# Fitting a helical minibinder to the strands of NadR

The surface covered by this binder on NadR, a transcription repressor from Bacillota, was a patch of β-strands with neighbouring loops and a little helix. It mixed aliphatic and aromatic side chains with charged groups, mostly acidic. The 65-residue minibinder lay across it chiefly through its first helix.

Target sequence: MNERQERQERILQQLASQEAPLRGEDLARQLGVTRQVVVHEIALLRAAGSPIVSTPRGYYLRPIRHEVANKTVIAVRHQPEQTRDELYALVDHGLVVENVLVEHPVYGELSGGLHLRSRFDVDQFLEQVESERAMLLSTLTQGYHLHTVRYPDAQALSAAVAALRNQAIEVFD

Starting binder: QRERRRKQKVKAKFLALKHKAKEAGNEELVRLYRRLRREAKRNGGSYEAWRAVYREFKRIVREAQ

Computed backbone of the complex, before any changes:
């Protein structure tokens, strides 16, 4: 039994103790290790089958019952300036935006984890994008992108899609 | 360019159907998607090539329901 195994168990306990993503630097501080050690231990845990998801806001542990019904994919196109309005409309209707997916003309499918549940999550995500001067994945594909979403019921999903269209956001299929 | 936009849209629709099949647990459709994607590339990767495989996949997906 070694300190690595004990450290890995503590990482899992910290992630399991909350639903919100936990930043790598916060994990490192709590464990008394470097951020590079956290990144390495997360990689080992994922290789061993732990359902840890990486997002711009940190790591979270996907619940075992995460795969329950009411999950689908929506396809949209909009200008980059409409990103906040898009994501607000989705979360305001109770959807959880799990990711963003694009079909890159060279690299094929690219994905990014999001796990956005609220306007607060959306604002944090967009602040990270701006502070890093990053490009959204959708800019690589002329605005076309997909989201995997979870929804509380069919009416919420329909209302969210209608809200997107009312904002002149193209929603197709 | 309008041609690139049309191609990107049909590729996004094709990808969306694959992910819906994946979320439904239909591995056979996911394997079919991979074969059709490869076929579109072998046929030159044109808008018409992508549209053809998307339409075929869409038909099969609807028949599987």

The structures were modeled rather than measured, so every effect on binding should be read as a prediction. Each step was made on, and compared with, the best design up to that point, called the current lead. Below, residues numbered up to 54 belong to the binder, and higher numbers to the target.

## 1. Lys13Arg and Lys20Arg

Together, Lys13Arg and Lys20Arg were predicted to be advantageous, and both were kept. Arg13 still lay against the target's Phe172 and also reached Asp173, hydrogen-bonding to its backbone. Position 20 stayed against Val73 but moved its hydrogen bond from the backbone of Asp173 to that of Val73. Arginine's longer reach and extra donors may have suited these exposed backbone groups, though neither swap was tested alone.

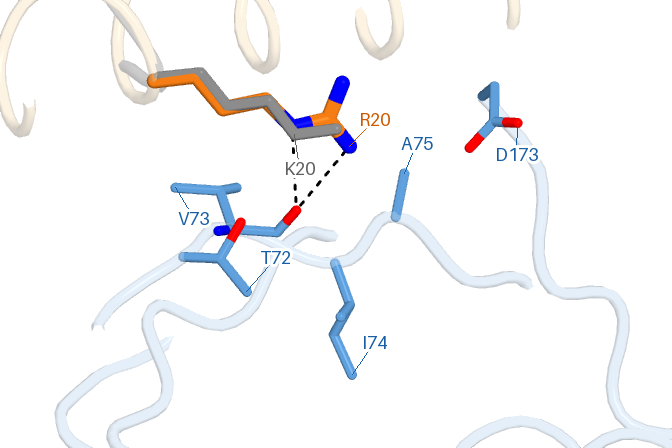
Lys20Arg near Val73 and Asp173, with the old side chain gray, the new one orange and target residues blue. Only one of the repeated predictions is pictured each time, with dashes for its possible hydrogen bonds; some don't hold up in repeat predictions, and the text doesn't count them.

## 2. Gln8Leu

Gln8Leu, in the first helix, was expected to help and joined the current lead. Glutamine had hydrogen-bonded to the backbone of the target's Glu103. Leucine gave that up, kept contact with Thr141 and Tyr144, and added Gln142. Nonpolar packing apparently outweighed both that bond and a lost backbone hydrogen bond between Arg5 and Gln142.

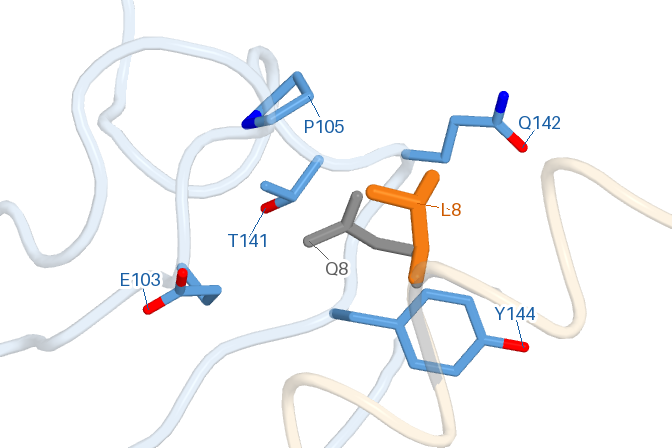
Gln8Leu with target Glu103, Thr141, Gln142 and Tyr144.

## 3. Lys9Arg

Lys9Arg was expected to give a weaker binder and was dropped. Like lysine, arginine rested on the target's Tyr144 and Phe172 and formed a salt bridge with Glu170, so the contacts did not explain the difference.

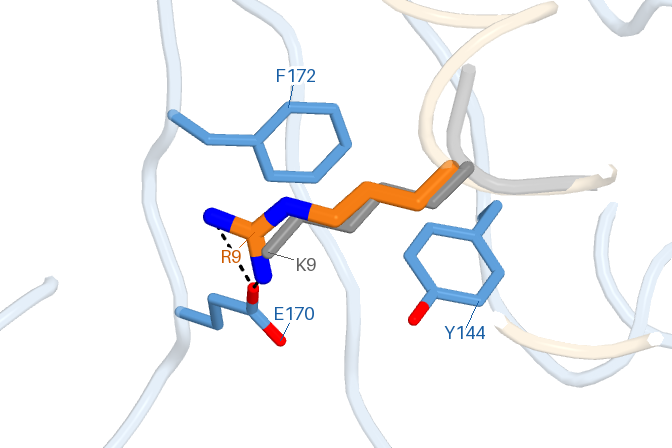
Lys9Arg beside target Tyr144, Glu170 and Phe172.

## 4. Leu15Phe and His19Glu

The pairing of Leu15Phe with His19Glu was predicted to be damaging, and the current lead stood. Phe15 added the target's Leu101 and Val102 to leucine's contacts, while Lys11 lost touch with Glu103. His19 had hydrogen-bonded to Glu109, whereas Glu19 put a negative charge beside that carboxylate, a plausible source of repulsion.

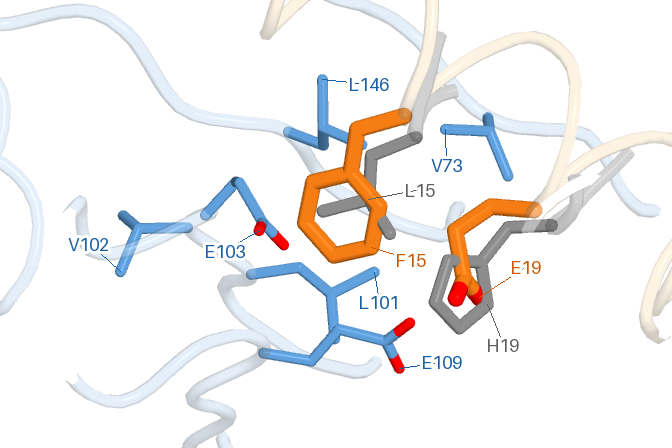
Leu15Phe and His19Glu among target Leu101, Val102, Glu103 and Glu109.

## 5. Leu8Phe, Ala12Leu and Ala16Pro

Leu8Phe, Ala12Leu and Ala16Pro were expected to hurt badly and were discarded. No reliable bound arrangement emerged. The original alanines had faced the target's Phe172 and Leu146. Proline, which lacks a backbone NH, may have disrupted the main binding helix, although the two bulkier residues could also have contributed.

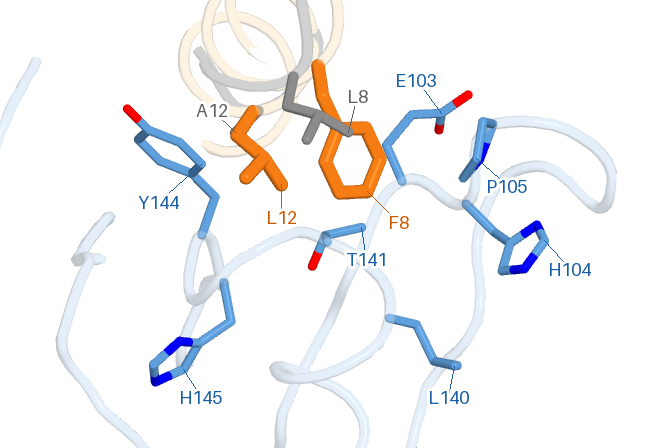
Leu8Phe and Ala12Leu laid onto the earlier design's pose, near target Glu103, Thr141 and Tyr144.

## 6. Arg5Gln, Lys11Met and Leu15Phe

A weaker binder was expected from Arg5Gln, Lys11Met and Leu15Phe, so none was kept. Gln5 preserved the hydrogen bond to the target's Tyr144 while removing a positive charge near Arg77. Met11 left Glu103 for Pro105, and Phe15 again reached Leu101 and Val102. Elsewhere, Tyr33 gained a hydrogen bond to Glu103 and His19 stopped packing against Glu109. Phe15 had now featured in two setbacks, but never alone.

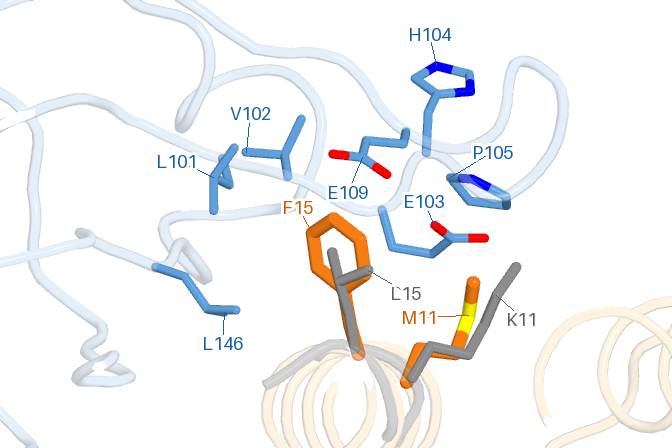
Leu15Phe and Lys11Met near target Leu101, Glu103, Pro105 and Glu109.

## 7. His19Phe, Glu23Pro and Tyr54Arg

Combining His19Phe, Glu23Pro and Tyr54Arg was predicted to be severely damaging, and the variant was set aside. Phe19 lay against the target's Val73, Leu101 and Glu109 but could not supply histidine's hydrogen bond. Pro23 forfeited the salt bridge to Lys71 and may have distorted the first helix. In the third helix, Tyr54 had only grazed Asp173, and arginine found no lasting partner.

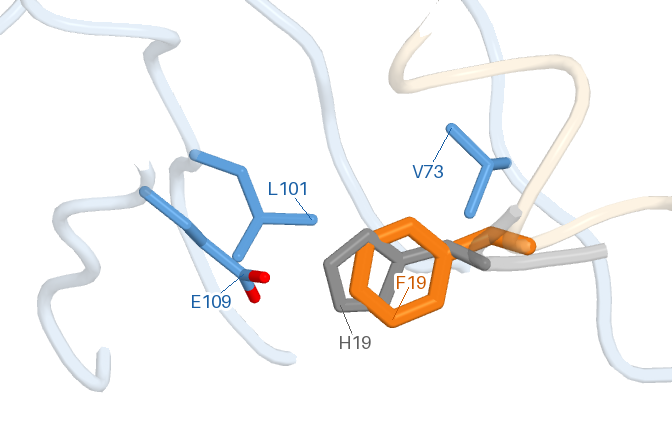
His19Phe with target Val73, Leu101 and Glu109.

## 8. Ala16Ile, Lys18Asp and His19Tyr

With Ala16Ile, Lys18Asp and His19Tyr, the design was expected to be a far weaker binder and was not retained. It could not be placed dependably on the target. Lys18 and His19 had both engaged the target's Glu109, so reversing one's charge while enlarging the other may have undone that attachment. Isoleucine's share was unknown.

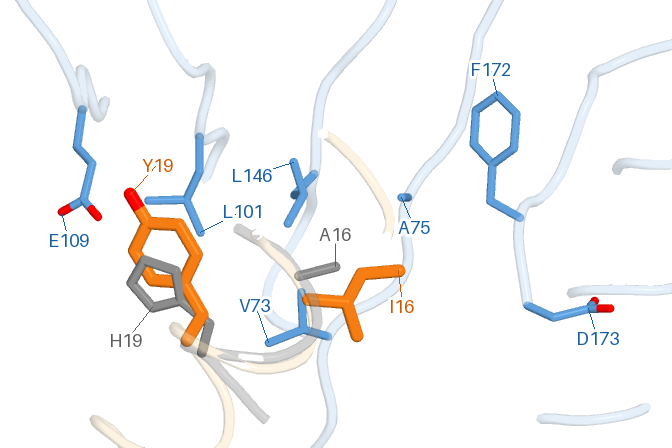
His19Tyr and Ala16Ile near target Val73, Leu101, Glu109 and Leu146.

## 9. Lys9Arg and His19Glu

Lys9Arg with His19Glu was expected to hurt greatly, leaving the current lead in place. The binder shifted: Glu19 left the target's Glu109 and paired with Lys71, while Arg9 lost Tyr144 and the Glu170 salt bridge. Leu8 came away from Thr141 and Gln142, where Arg4 made new hydrogen bonds. Since Arg9 alone had preserved its contacts, the acid at position 19 was the likelier driver of the movement.

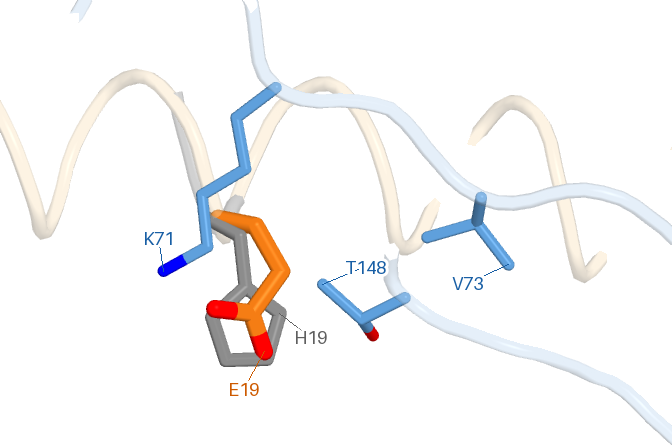
His19Glu near target Lys71, Val73 and Thr148, with the old binder laid onto the new pose.

## 10. Ala12Thr

Ala12Thr was predicted to be tolerated, with no clear gain, and was not adopted. Threonine added the target's Tyr144 and Leu146 to alanine's contact with Phe172. Lys11 gained a salt bridge to Glu103, but Arg13 lost its hydrogen bond to the Asp173 backbone, so gains and losses may have cancelled.

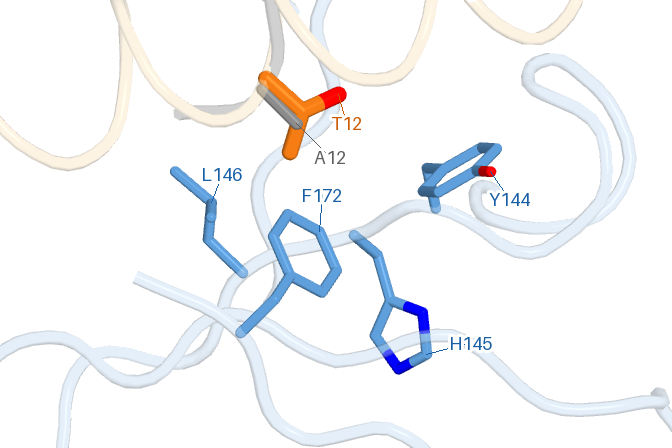
Ala12Thr beside target Tyr144, Leu146 and Phe172.

## 11. Lys9Asn

Lys9Asn was expected to hurt, so lysine stayed. The shorter, neutral asparagine touched the target's Tyr144 but lost Phe172 and the salt bridge to Glu170. Ala12 also separated from Phe172, and Arg13 from Asp173, suggesting that lysine helped hold this stretch of helix against the target's terminal loop.

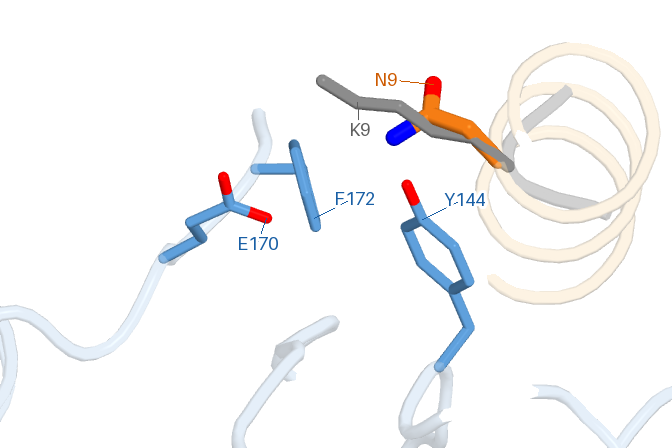
Lys9Asn with target Tyr144, Glu170 and Phe172.

## 12. Ala16Ile and Arg37Asn

The swaps Ala16Ile and Arg37Asn were predicted to be highly damaging and were abandoned. The binder took a different pose, with Ile16 against the target's Ala75, Tyr144, Leu146 and Phe172. Asn37, in the second helix, replaced a salt bridge to Glu103 with no stable contact. Either that loss or isoleucine's branching close to the backbone could have displaced the binder.

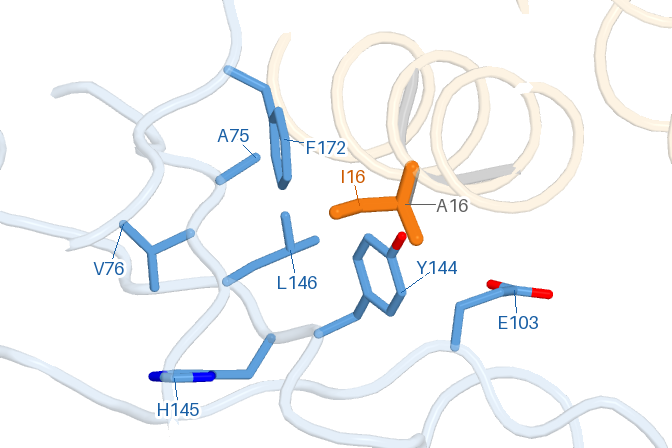
Ala16Ile near target Ala75, Tyr144, Leu146 and Phe172, with the old binder laid onto the new pose.

## 13. Leu8Ile, Ala12Tyr and Glu23Arg

A much weaker binder was expected from Leu8Ile, Ala12Tyr and Glu23Arg, and the current lead held. Tyr12 spread widely, hydrogen-bonding to the target's Thr141 and the backbones of Glu103 and Tyr144. However, Ile8 retained only Tyr144, Arg23 surrendered the Lys71 salt bridge, and Arg5, Lys11 and Arg13 each lost an interaction. The large ring may have made its contacts at its neighbours' expense.

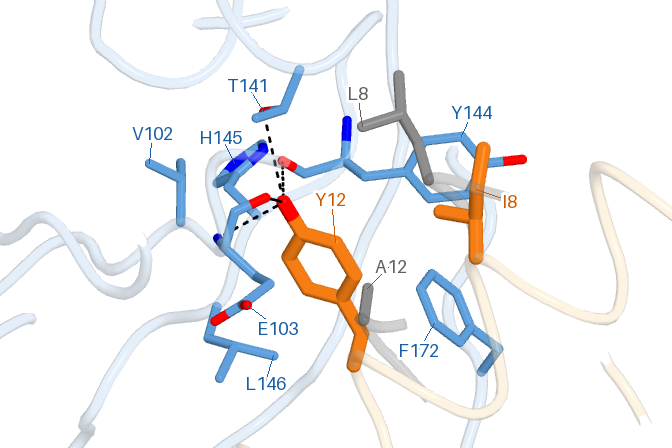
Ala12Tyr and Leu8Ile among target Glu103, Thr141, Tyr144 and Phe172.

## 14. Arg5Gln, Ala16Leu and Glu23Leu

Arg5Gln, Ala16Leu and Glu23Leu together were predicted to be advantageous, and this variant became the current lead. Where alanine had touched only the target's Leu146, Leu16 also reached Val73, Ile74, Ala75 and Asp173. Leu23 exchanged a salt bridge for packing along Lys71, Thr72 and Val73, and Gln5 kept its bond to Tyr144 without a like charge near Arg77. His19 gained contact with Val73, and Arg20 a salt bridge to Asp173. Fuller coverage of the strand by helix-friendly leucines was a plausible reason, though no swap was isolated.

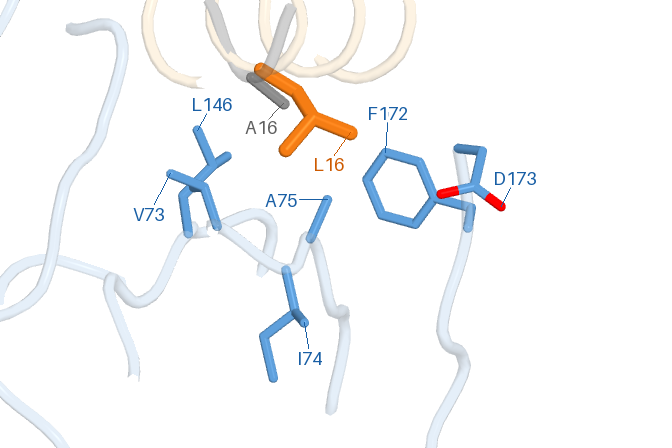
Ala16Leu with target Val73, Ile74, Ala75, Leu146 and Asp173.

## 15. Ala12Thr

On the new background, Ala12Thr was predicted to be neutral, and alanine was retained. Threonine kept the target's Phe172 and added Leu146. The site seemed to have room for a slightly larger side chain without rewarding it.

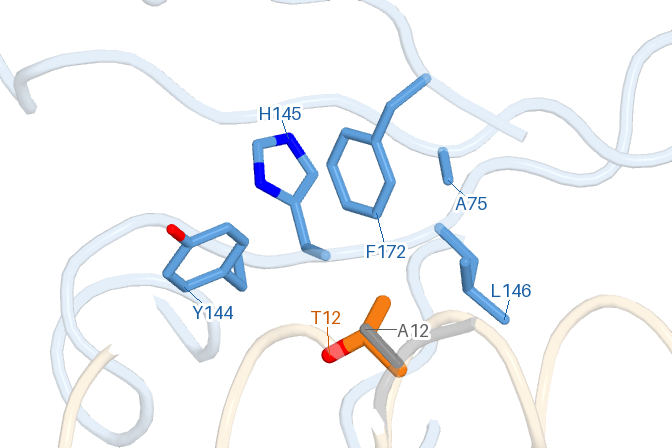
Ala12Thr near target Leu146 and Phe172.

## 16. Arg20Glu, Gly25Leu and Arg37Met

Arg20Glu, Gly25Leu and Arg37Met were expected to hurt severely and were rejected. The model settled on no trustworthy complex. The swaps removed the arginines that had paired with the target's Asp173 and Glu103, probably costing both salt bridges. Gly25 had made no steady target contact, but leucine there may have strained the binder's loop.

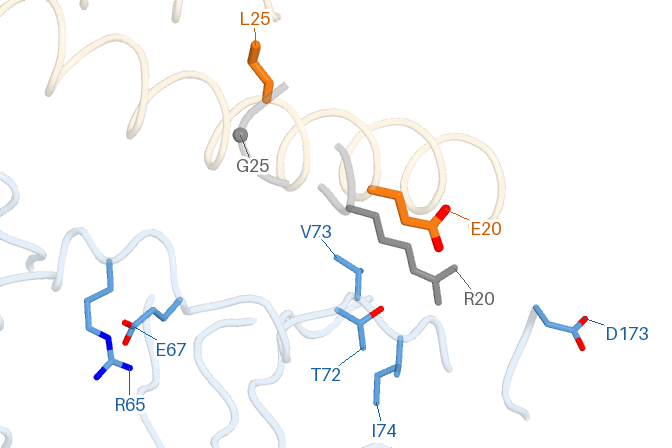
Arg20Glu and Gly25Leu with target Thr72, Val73, Ile74 and Asp173.

## 17. Lys9Met and Ala12Arg

Lys9Met plus Ala12Arg was predicted to be very damaging and was not carried forward. Met9 kept the target's Phe172 but lost Tyr144 and the Glu170 salt bridge. Arg12 reached Tyr144 yet brought positive charge close to Arg77, probably an unfavorable pairing. Gln5 left Tyr144 and Leu8 left Thr141, losses that a new Lys22 salt bridge to Glu109 evidently did not offset.

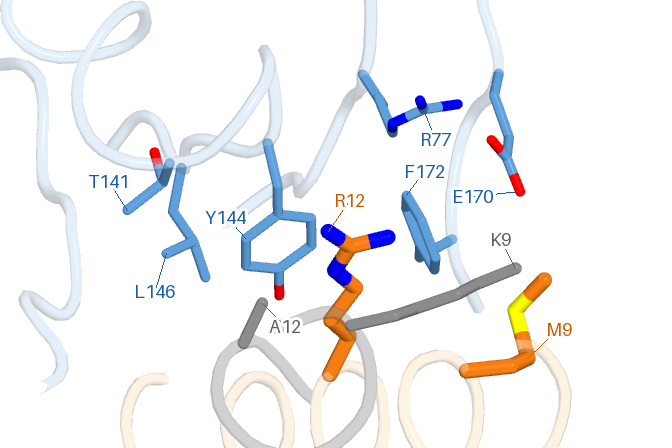
Ala12Arg and Lys9Met near target Arg77, Tyr144, Glu170 and Phe172.

## 18. Arg20Leu

Arg20Leu alone was expected to give a far weaker binder, so arginine remained. Leucine could make neither the hydrogen bond to the target's Val73 backbone nor the salt bridge to Asp173. The binder shifted, carrying position 20 over to Thr141 and Tyr144, while Leu16 lost Ile74 and Ala75 and Leu23 lost Val73. Arg20's polar contacts therefore seemed to fix the helix's position.

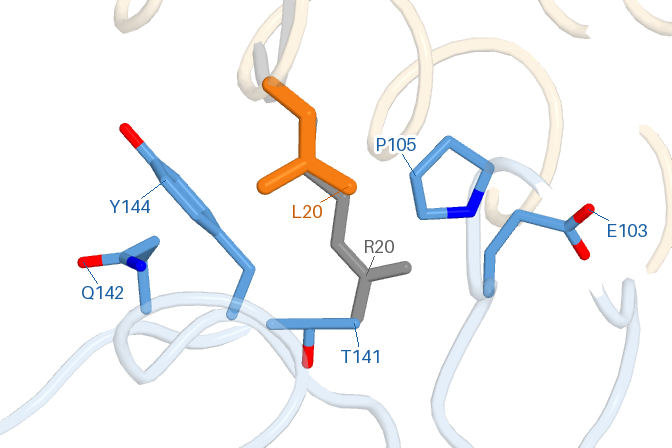
Arg20Leu near target Thr141, Gln142 and Tyr144, with the old binder laid onto the new pose.

## The resulting design and what NadR favored

The best design came from step 14 and carried Arg5Gln, Gln8Leu, Lys13Arg, Ala16Leu, Lys20Arg and Glu23Leu. Its interface was modeled with confidence, and it was expected to be a much stronger binder than the starting design.

Final binder: QRERQRKLKVKARFLLLKHRAKLAGNEELVRLYRRLRREAKRNGGSYEAWRAVYREFKRIVREAQ

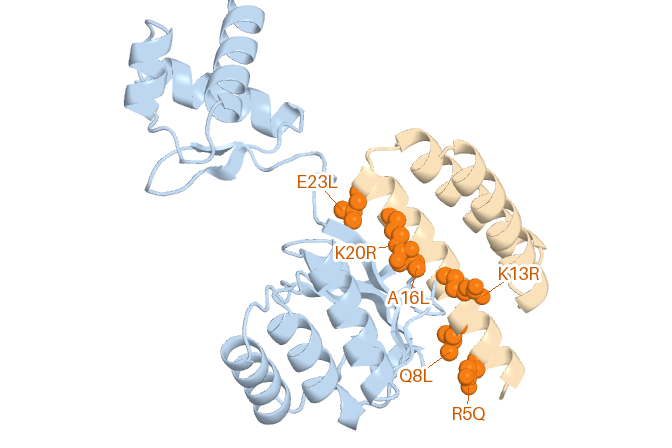
The final complex, with the target pale blue, the binder pale orange and side chains that differ from the start as orange spheres.

The predictions favored one continuous helix combining leucine packing with well-placed polar groups. Single swaps gave the clearest evidence: Leu8 against the target's Thr141 and Tyr144, lysine specifically at position 9 for Glu170, and Arg20 for Asp173 and the Val73 backbone. Position 12, over Phe172, suited a small residue such as alanine or threonine.

Combined swaps supported, less directly, Leu16 and Leu23 along the strand from Lys71 to Ala75, Arg13 at Asp173, and neutral Gln5 at Tyr144. They also favored keeping Leu15 by Leu146, Lys18 and His19 at Glu109, and Arg37 at Glu103.

The predictions argued against acids near Glu109, proline in the binding helix, large residues at position 12, and removing the basic side chains that met the target's carboxylates. Extra contacts at one position were no guarantee of a predicted gain, especially when neighbouring contacts were lost.